# Substitutions in an antibody Fv against a Salmonella GntR-type domain

The target is the GntR-type helix-turn-helix domain of the putative transcriptional regulator of 2-aminoethylphosphonate degradation operons from Salmonella typhimurium.

Target sequence: IPQYLLIKAQLQARIQSGALKSGDKLPSERELCAIFNTTRITIRESLAQLESSGLIWRADRRGWFVTPE

Starting Fv, numbered sequentially along each chain: VH: QVQLVQSGAEVKKPGASVKVSCKAFGYTFTDYNIHWVRQAPGQGLEWVGWINPDNGKTNYAQKFQGRVTMTRDTSISTAYMELSRLRSDDTAVYYCARDTGIMISLGIWGQGTMVTVSS VL: DIQMTQSPSSVSASVGDRVTIACRASESIVLILNWYQQRPGKAPQLLIYATKRLHSGVPSRFSGSGSGTDFTLTINSLQPEDFATYYCQQDFLNILTFGGGTKLEIK

Folding the sequences together gives this model.
């Protein structure tokens, strides 16, 4: 299973549980690379999948946020 | 100061229920999930489940499904774990712990509540 | 469910020694591993999160490493306060799994 799909599933579960709340700012891409011990490319693929599903959105120059409900 | 303070020790007979409380101090109670973890005497750590204090959503380890209920009272910043149909192998220290962020890392723990189940 | 196997189950060592404790996942989907220290009679305390990051206040003699299914905790130059039981922990999809623990005893 590609690592970016595992990371996407993990973050999605955290959003669904409420551990990452509506409107919360996600860690930076650099921080996510360090946490998951992976590359920027892998993190960006995971975040793109979550954005495509409507679970997160990008605020220009401010980072990634959990979509408000 | 961020801390979790648990209720006192309990002695119960087999077949009874126990309800342990976990009061949060020093942070916004609804911002973080609360996990329950137990440890039988001389044994390792065993995850019981978690509760989201904001909406009351829970997730229980399969072993405890049907016997455990986790609740909270947001007005007093307190989480509860109730375990029913107690048996002697439920004798353990029960800890609550606070979960954060994008992964479950338990950085803040309560002091533990000893629950003894004996005939 | 993912199982976490720690080895050794116990280890004897002297103050000043270097000790390595292993934790193995049953499946290669473990992305993040945490380590906890539990002194006798005390609650566990988070020691290392995200495989290698020291929790606030943890001395630099502790380090974590690993990836895939194999993870290690290393303690350089053991101190008297380090004699404790150590647990690894992973989570995936909001389910936690702890390793069985490694008891570190004074020789």
């Amino acid at each position: 299973i590609p690592q970016y799909l595992l990371i996407k599933a993990q973050l999605q579960a955290r959003i669904q549980s409420g551990a990452l709340k509506s409107g919360d700012k996600l860690p930076s891409e650099r921080e996510l690379c360090a946490i998951f011990n992976t590359t920027r490319i892998t993190i960006r693929e995971s975040l793109a999948q979550l954005e495509s599903s409507g679970l997160i959105w990008r605020a220009d120059r401010r980072g990634w946020f959990v979509t408000p409900e | 100061q961020v801390q979790l303070v648990q209720s006192g020790a309990e002695v119960k007979k087999p077949g009874a229920s126990v309800k342990v409380s976990c009061k949060a101090f020093g942070y916004t109670f609804t911002d973080y999930n609360i996990h329950w973890v137990r440890q039988a005497p001389g044994q390792g750590l065993e995850w019981v489940g978690w509760i989201n204090p904001d909406n009351g959503k829970t997730n229980y380890a399969q072993k405890f499904q049907g016997r455990v209920t986790m609740t909270r009272d947001t007005s007093i910043s307190t989480a509860y774990m109730e375990l029913s149909r107690l048996r002697s192998d439920d004798t353990a220290v029960y800890y609550c712990a606070r979960d954060t962020g994008i992964m479950i890392s338990l950085g803040i723990w309560g002091q533990g509540t000893m629950v003894t189940v004996s005939s | 469910d993912i199982q976490m196997t720690q080895s050794p189950s116990s280890v004897s060592a002297s103050v000043g020694d270097r000790v390595t404790i292993a934790c193995r996942a049953s499946e290669s989907i473990v992305l993040i591993l945490n380590w906890y220290q539990q002194r006798p009679g005390k609650a566990p305390q988070l020691l290392i999160y995200a495989t290698k990051r020291l929790h606030s206040g943890v001395p630099s003699r502790f380090s974590g490493s690993g990836s895939g299914t194999d993870f290690t905790l290393t303690i350089n130059s053991l101190q008297p306060e380090d004699f404790a039981t150590y647990y690894c922990q992973q989570d995936f999809l909001n389910i936690l799994t702890f390793g069985g623990g490694t008891k570190l005893e004074i020789k």

Every structure and outcome here is computed rather than measured, with each effect resting on a score given to a predicted interface.

## Tyrosine in place of heavy-chain Gly101

This CDR-H3 variant scores level with the starting design, which is kept. Tyrosine retains the backbone hydrogen bond to target Arg14 and reaches target Ala19 and Lys21. Packing lost elsewhere, against target Arg14 and Ile35, may offset those gains.

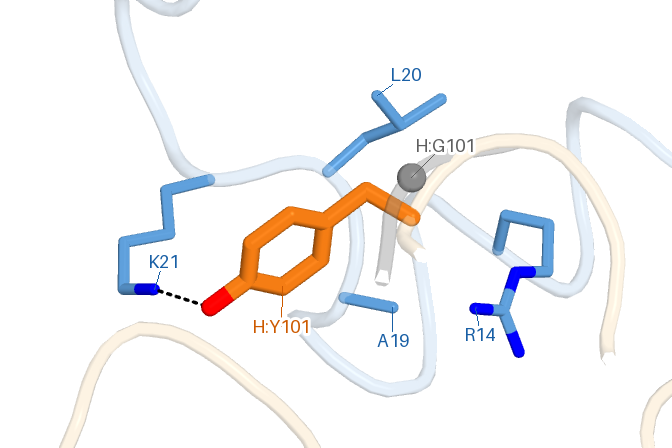
Tyrosine (orange) in place of heavy-chain Gly101 (gray), with target Arg14, Ala19, Leu20 and Lys21 (blue). These views use one predicted model apiece and draw its polar contacts as dashes; a bond that most other predictions lack is treated as absent in the text.

## Leucine in place of heavy-chain Ile102; glutamate and histidine in place of light-chain Asp91 and Phe92

By the score, the variant is inferior to the start. Leucine touches more of the target, but histidine in CDR-L3 gives up the packing against target Leu6. Glutamate forms a salt bridge with target Arg14 while heavy-chain Asp99 loses its own, so one charge pair seems merely to replace another.

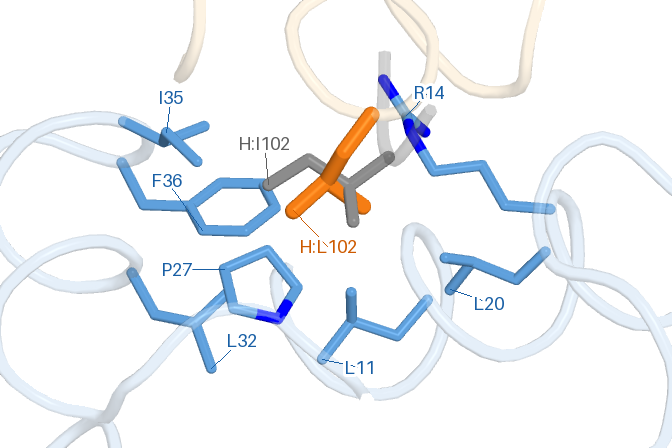
Leucine in place of heavy-chain Ile102, among target Leu11, Arg14, Leu20, Pro27 and Ile35.

## Phenylalanine and valine in place of heavy-chain Asn33 and Ile102

This pair is superior by the score and becomes the best design so far. In CDR-H1, where asparagine only grazes the target, phenylalanine lies across target Ser17, Gly18 and Ala19, small residues that leave room for a flat ring. Valine keeps isoleucine's nonpolar contacts with target Leu11, Leu20 and Pro27 and adds Ile35. This comparison cannot apportion the credit.

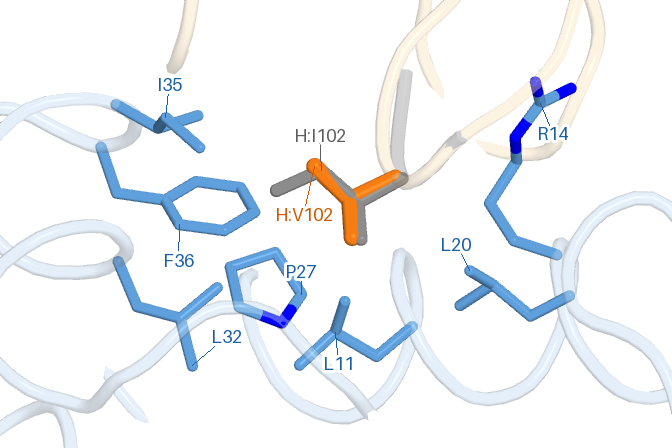
Valine in place of heavy-chain Ile102, among target Leu11, Leu20, Pro27 and Ile35.

## Glutamine and leucine in place of heavy-chain Asp31 and Met103

The score is essentially unchanged, and neither substitution is kept. Glutamine, like aspartate, hardly reaches target Lys21 from CDR-H1. In CDR-H3, leucine trades a backbone hydrogen bond to target Arg14 for packing against Ile35.

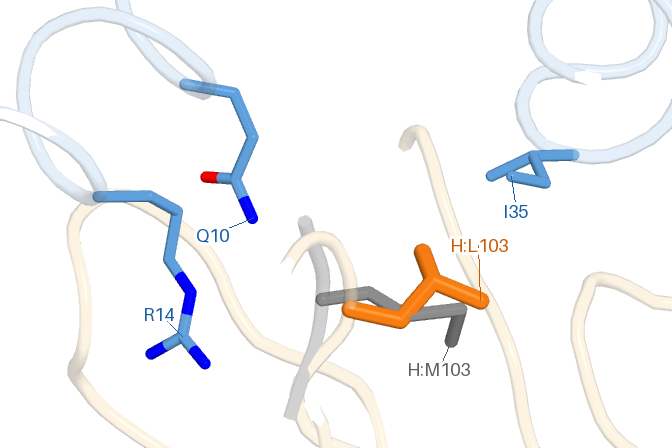
Leucine in place of heavy-chain Met103, with target Gln10, Arg14 and Ile35.

## Serine and aspartate in place of heavy-chain Asn52 and Met103; threonine in place of light-chain Phe92

The result is far inferior to the best design so far. Serine preserves the CDR-H2 hydrogen bond to the backbone of target Ser17, but threonine loses contact with target Leu6. Aspartate sets a charge against nonpolar target Ile35, which plausibly carries a cost in shedding water.

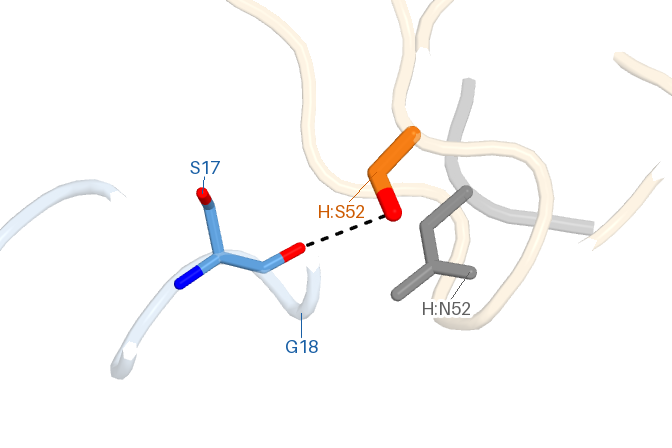
Serine in place of heavy-chain Asn52, beside target Ser17 and Gly18.

## Tyrosine in place of heavy-chain Phe33

Adding this one hydroxyl makes the design inferior by the score. Tyrosine forms hydrogen bonds with target Ser17 and Ala19, yet its ring no longer rests on Ser17 and Gly18. The polar contacts apparently do not repay the disturbed fit.

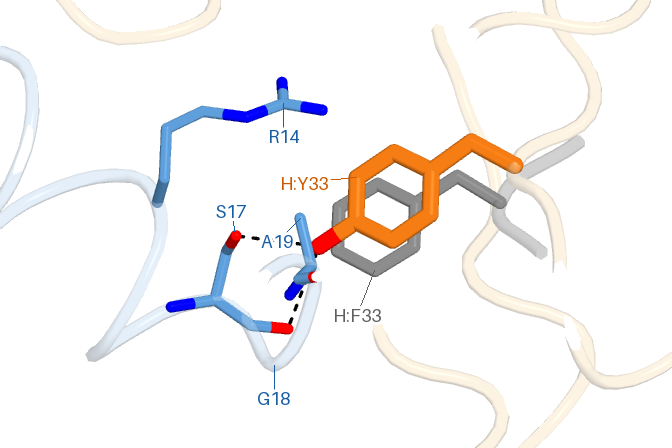
Tyrosine in place of heavy-chain Phe33, with target Arg14, Ser17, Gly18 and Ala19.

## Isoleucine in place of heavy-chain Val102; glycine and aspartate in place of light-chain Ile32 and Asn94

This variant also scores as inferior. The new isoleucine lacks valine's packing against target Leu11 and Ile35, and glycine removes the CDR-L1 side chain resting on target Phe36. Aspartate pairs with target Arg14, but heavy-chain Asp99 again loses that salt bridge.

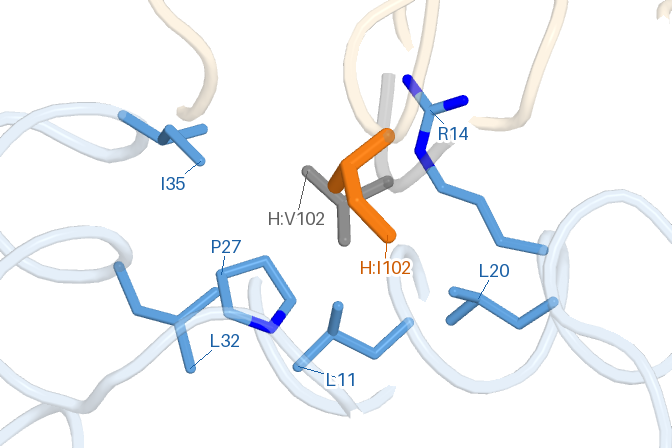
Isoleucine in place of heavy-chain Val102, among target Leu11, Leu20, Pro27 and Ile35.

## Threonine and aspartate in place of heavy-chain Asn52 and Gly101; histidine in place of light-chain Asp91

By the score, this combination is far inferior. The original residues hydrogen-bond to target Ser17, Arg14 and Gln10, respectively. The variant cannot be placed reliably on the target, so its contacts offer no explanation.

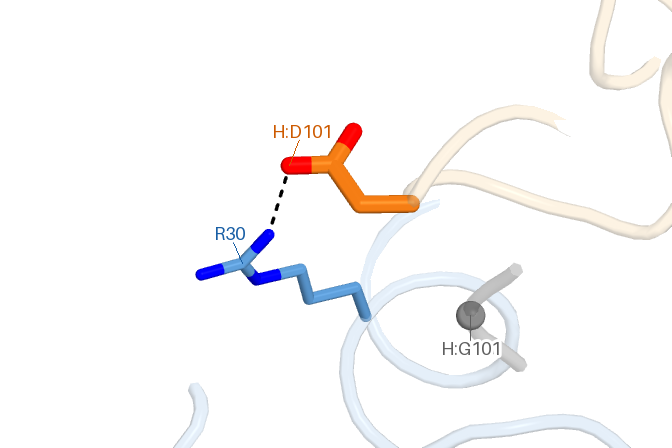
Aspartate in place of heavy-chain Gly101, with target Arg30 and the previous binder overlaid on the new pose.

## Asparagine in place of heavy-chain Phe33

The reversion is inferior by the score, so phenylalanine stays. Asparagine only brushes target Ser17, Gly18 and Ala19, which the ring covers. Because heavy-chain Val102 remains, this variant isolates a contribution from phenylalanine, probably through nonpolar packing.

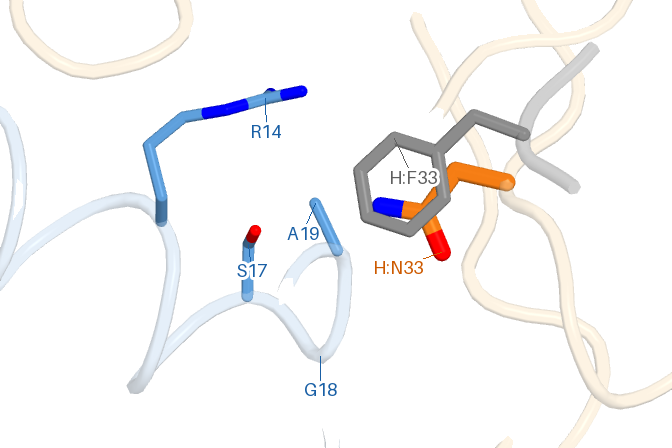
Asparagine in place of heavy-chain Phe33, with target Arg14, Ser17, Gly18 and Ala19.

## Isoleucine in place of heavy-chain Met103; serine and lysine in place of light-chain Lys52 and Arg53

These substitutions roughly tie with the best design so far and are dropped. Isoleucine loses the backbone hydrogen bond to target Arg14. In CDR-L2, serine gives up a faint contact with target Asn37 while lysine settles against Ala34, suggesting small adjustments at the interface's edge.

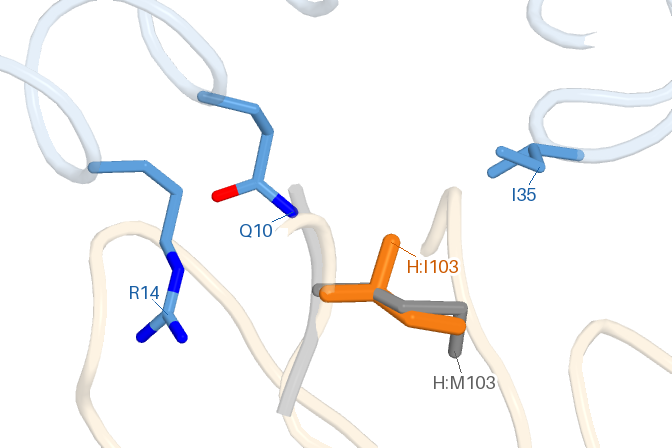
Isoleucine in place of heavy-chain Met103, with target Gln10, Arg14 and Ile35.

## Methionine, leucine and histidine in place of light-chain Leu31, Arg53 and Asp91

The score rates this variant inferior. Methionine keeps the contacts with target Leu6, Ile7 and Phe36 and adds Gln3, while the new leucine stays peripheral. Histidine bonds to target Gln10 only through its backbone, and losing aspartate's side-chain bond may contribute.

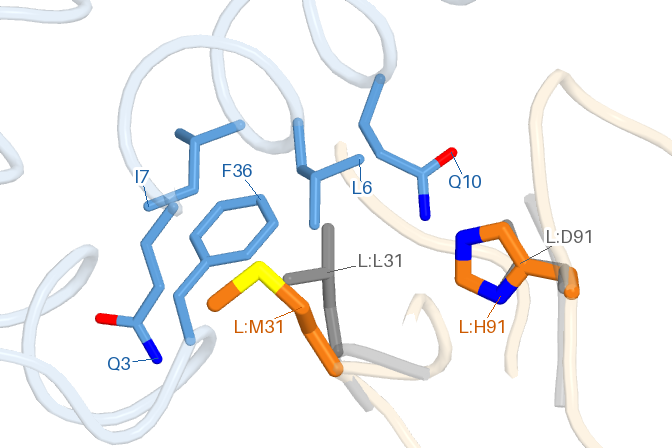
Methionine and histidine in place of light-chain Leu31 and Asp91, with target Gln3, Leu6, Ile7, Gln10 and Phe36.

## Serine in place of heavy-chain Asp31; tyrosine in place of light-chain Asp91

This pair is likewise inferior. Serine remains at the fringe of target Lys21. Tyrosine gains packing and a hydrogen bond with target Arg14 but forfeits the side-chain bond to Gln10, hinting that this CDR-L3 site prefers the short aspartate.

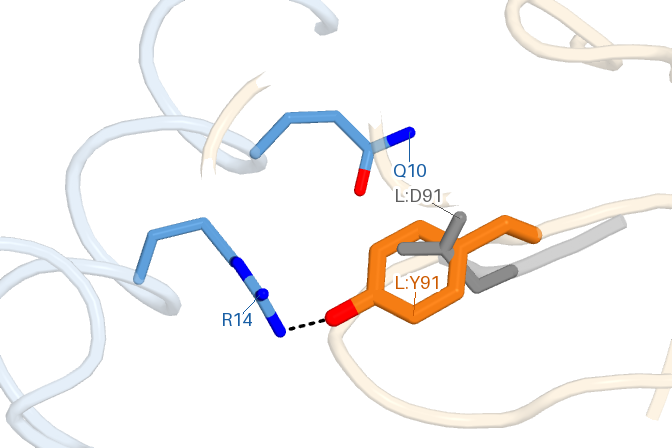
Tyrosine in place of light-chain Asp91, beside target Gln10 and Arg14.

## Leucine and isoleucine in place of heavy-chain Phe33 and Ser105

The score hardly moves, and the variant is set aside. Leucine covers only target Ala19, so a smaller nonpolar contact may suffice here. Heavy-chain position 105, in CDR-H3, makes no lasting target contact with either side chain.

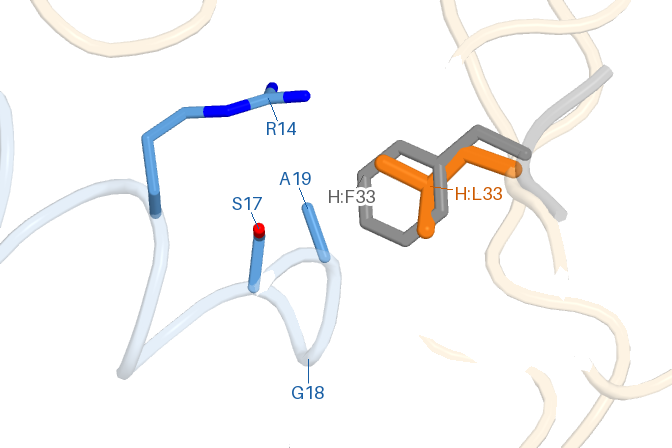
Leucine in place of heavy-chain Phe33, with target Arg14, Ser17, Gly18 and Ala19.

## Asparagine and methionine in place of heavy-chain Phe33 and Gly101

Together these are inferior to the best design so far. Methionine reaches target Leu20 and Asp24 and keeps glycine's backbone bond to Arg14. That evidently fails to make up for asparagine, which again surrenders the packing on target Ser17 through Ala19.

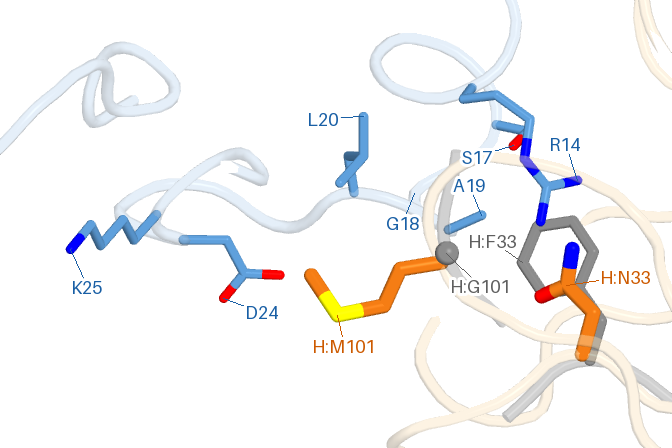
Asparagine and methionine in place of heavy-chain Phe33 and Gly101, with target Arg14, Ser17, Ala19, Leu20 and Asp24.

## Isoleucine in place of heavy-chain Met103; arginine and glutamate in place of light-chain Ile29 and Asn94

Superior by the score, this variant becomes the best design so far. In CDR-L3, glutamate turns asparagine's hydrogen bond with target Arg14 into a salt bridge and still contacts Ala13 and Ser17. Arginine preserves the CDR-L1 packing on target Leu6, and the new isoleucine leans on target Ile35. The charge pair is a plausible cause, though no substitution is isolated.

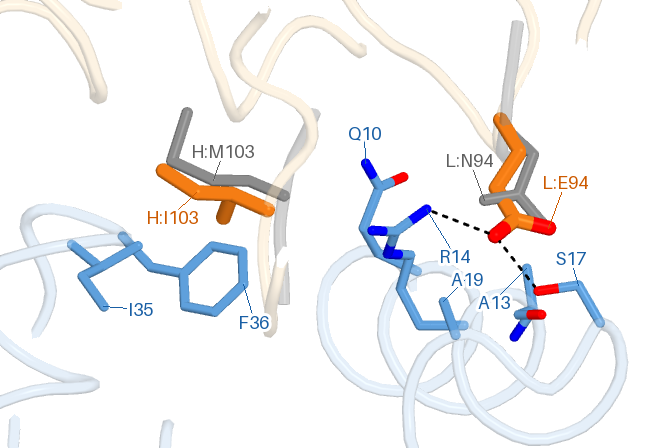
Glutamate in place of light-chain Asn94 and isoleucine in place of heavy-chain Met103, with target Ala13, Arg14, Ser17 and Ile35.

## Leucine and arginine in place of heavy-chain Phe33 and Thr100; phenylalanine in place of light-chain Ile32

The variant is slightly superior, and all three substitutions carry forward. Where threonine scarcely meets the target, the long arginine reaches from CDR-H3 to a salt bridge with target Asp24. The light-chain phenylalanine keeps contact with target Phe36 and adds Gln10, while leucine narrows the CDR-H1 packing to target Ala19.

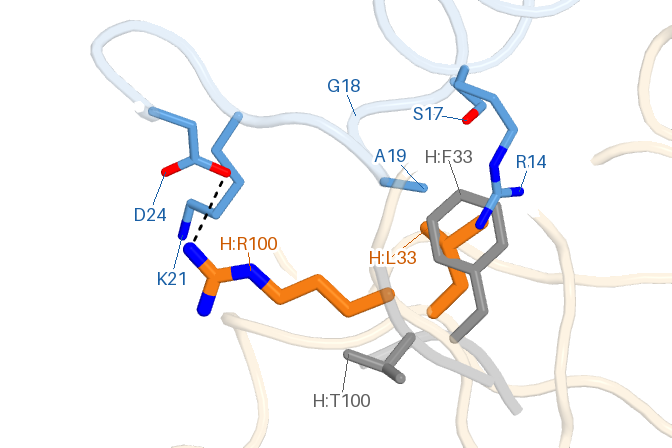
Leucine and arginine in place of heavy-chain Phe33 and Thr100, with target Ser17, Ala19, Lys21 and Asp24.

## Phenylalanine in place of heavy-chain Leu33

Restoring the ring leaves the score about even, so leucine stays. Phenylalanine again covers target Ser17 and Gly18 as well as Ala19, to no clear benefit. The preceding small gain therefore probably comes from heavy-chain Arg100, light-chain Phe32 or both.

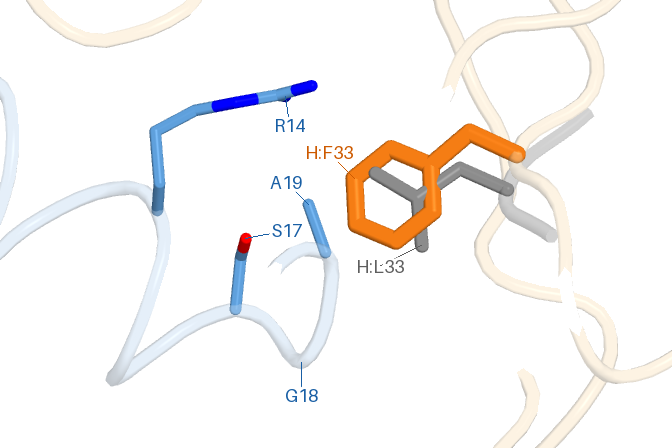
Phenylalanine in place of heavy-chain Leu33, with target Arg14, Ser17, Gly18 and Ala19.

## Tyrosine in place of light-chain Phe32

This substitution is slightly superior by the score and is kept. The ring still rests on target Phe36, and its packing against Gln10 becomes a hydrogen bond. The hydroxyl probably suits this site because it finds a polar partner while the aromatic contact survives.

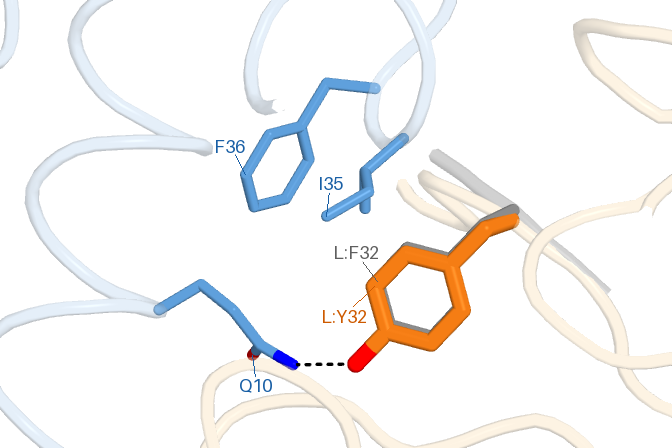
Tyrosine in place of light-chain Phe32, with target Gln10, Ile35 and Phe36.

## Tryptophans in place of heavy-chain Ile103 and Ile104; threonine in place of light-chain Tyr32

The variant scores as inferior and is dropped. Heavy-chain Trp103 meets target Ile35, and heavy-chain Trp104 spreads beyond target Arg14 to Gln10, Leu11, Ile35 and Phe36. However, threonine loses the hydrogen bond to target Gln10, and CDR-H3 loses its bonds to target Asp24 and Ala19. The bulky rings may displace the loop.

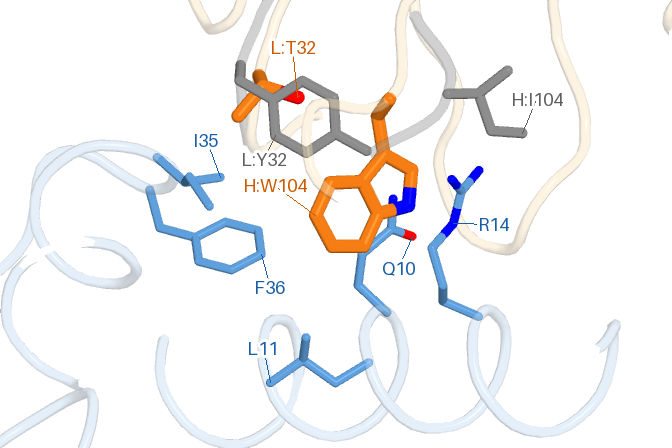
Tryptophan in place of heavy-chain Ile104 and threonine in place of light-chain Tyr32, with target Gln10, Leu11, Arg14, Ile35 and Phe36.

## The final design

The best design overall carries heavy-chain Leu33, Arg100, Val102 and Ile103 with light-chain Arg29, Tyr32 and Glu94. It is far superior to the start by the score, and its interface is predicted with confidence.

Final sequence: VH: QVQLVQSGAEVKKPGASVKVSCKAFGYTFTDYLIHWVRQAPGQGLEWVGWINPDNGKTNYAQKFQGRVTMTRDTSISTAYMELSRLRSDDTAVYYCARDRGVIISLGIWGQGTMVTVSS VL: DIQMTQSPSSVSASVGDRVTIACRASESRVLYLNWYQQRPGKAPQLLIYATKRLHSGVPSRFSGSGSGTDFTLTINSLQPEDFATYYCQQDFLEILTFGGGTKLEIK

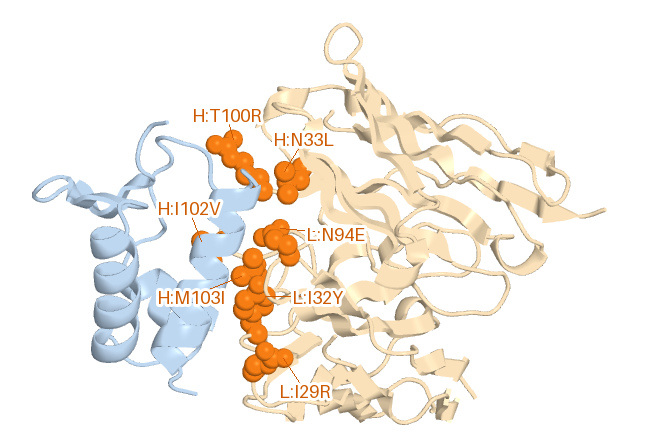
The final complex, with the target pale blue, the binder pale orange and side chains that differ from the start as orange spheres.

## What this target wants from a binder

The predictions favor nonpolar side chains at three patches. Heavy-chain Val102 sits among target Leu11, Leu20, Pro27, Leu32 and Phe36. Leucine or phenylalanine at heavy-chain position 33 covers target Ala19. Light-chain Leu31 and Phe92 meet the helix around target Leu6.

They also favor complementary charges: heavy-chain Asp99 and light-chain Glu94 for target Arg14, heavy-chain Asp54 for target Lys21, and heavy-chain Arg100 for target Asp24, although none is tested alone. Target Gln10 takes hydrogen bonds from light-chain Asp91 and Tyr32, whose ring also lies against target Phe36.

The predictions disfavor asparagine or tyrosine at heavy-chain position 33. With less certainty, since the substitutions come in groups, they also disfavor replacing light-chain Asp91, light-chain Phe92 or heavy-chain Asn52, putting aspartate at heavy-chain position 101 or 103, shrinking light-chain residue 32, and crowding CDR-H3 with tryptophans. Above all, they favor new contacts that leave the core packing and the bonds to target Arg14 in place.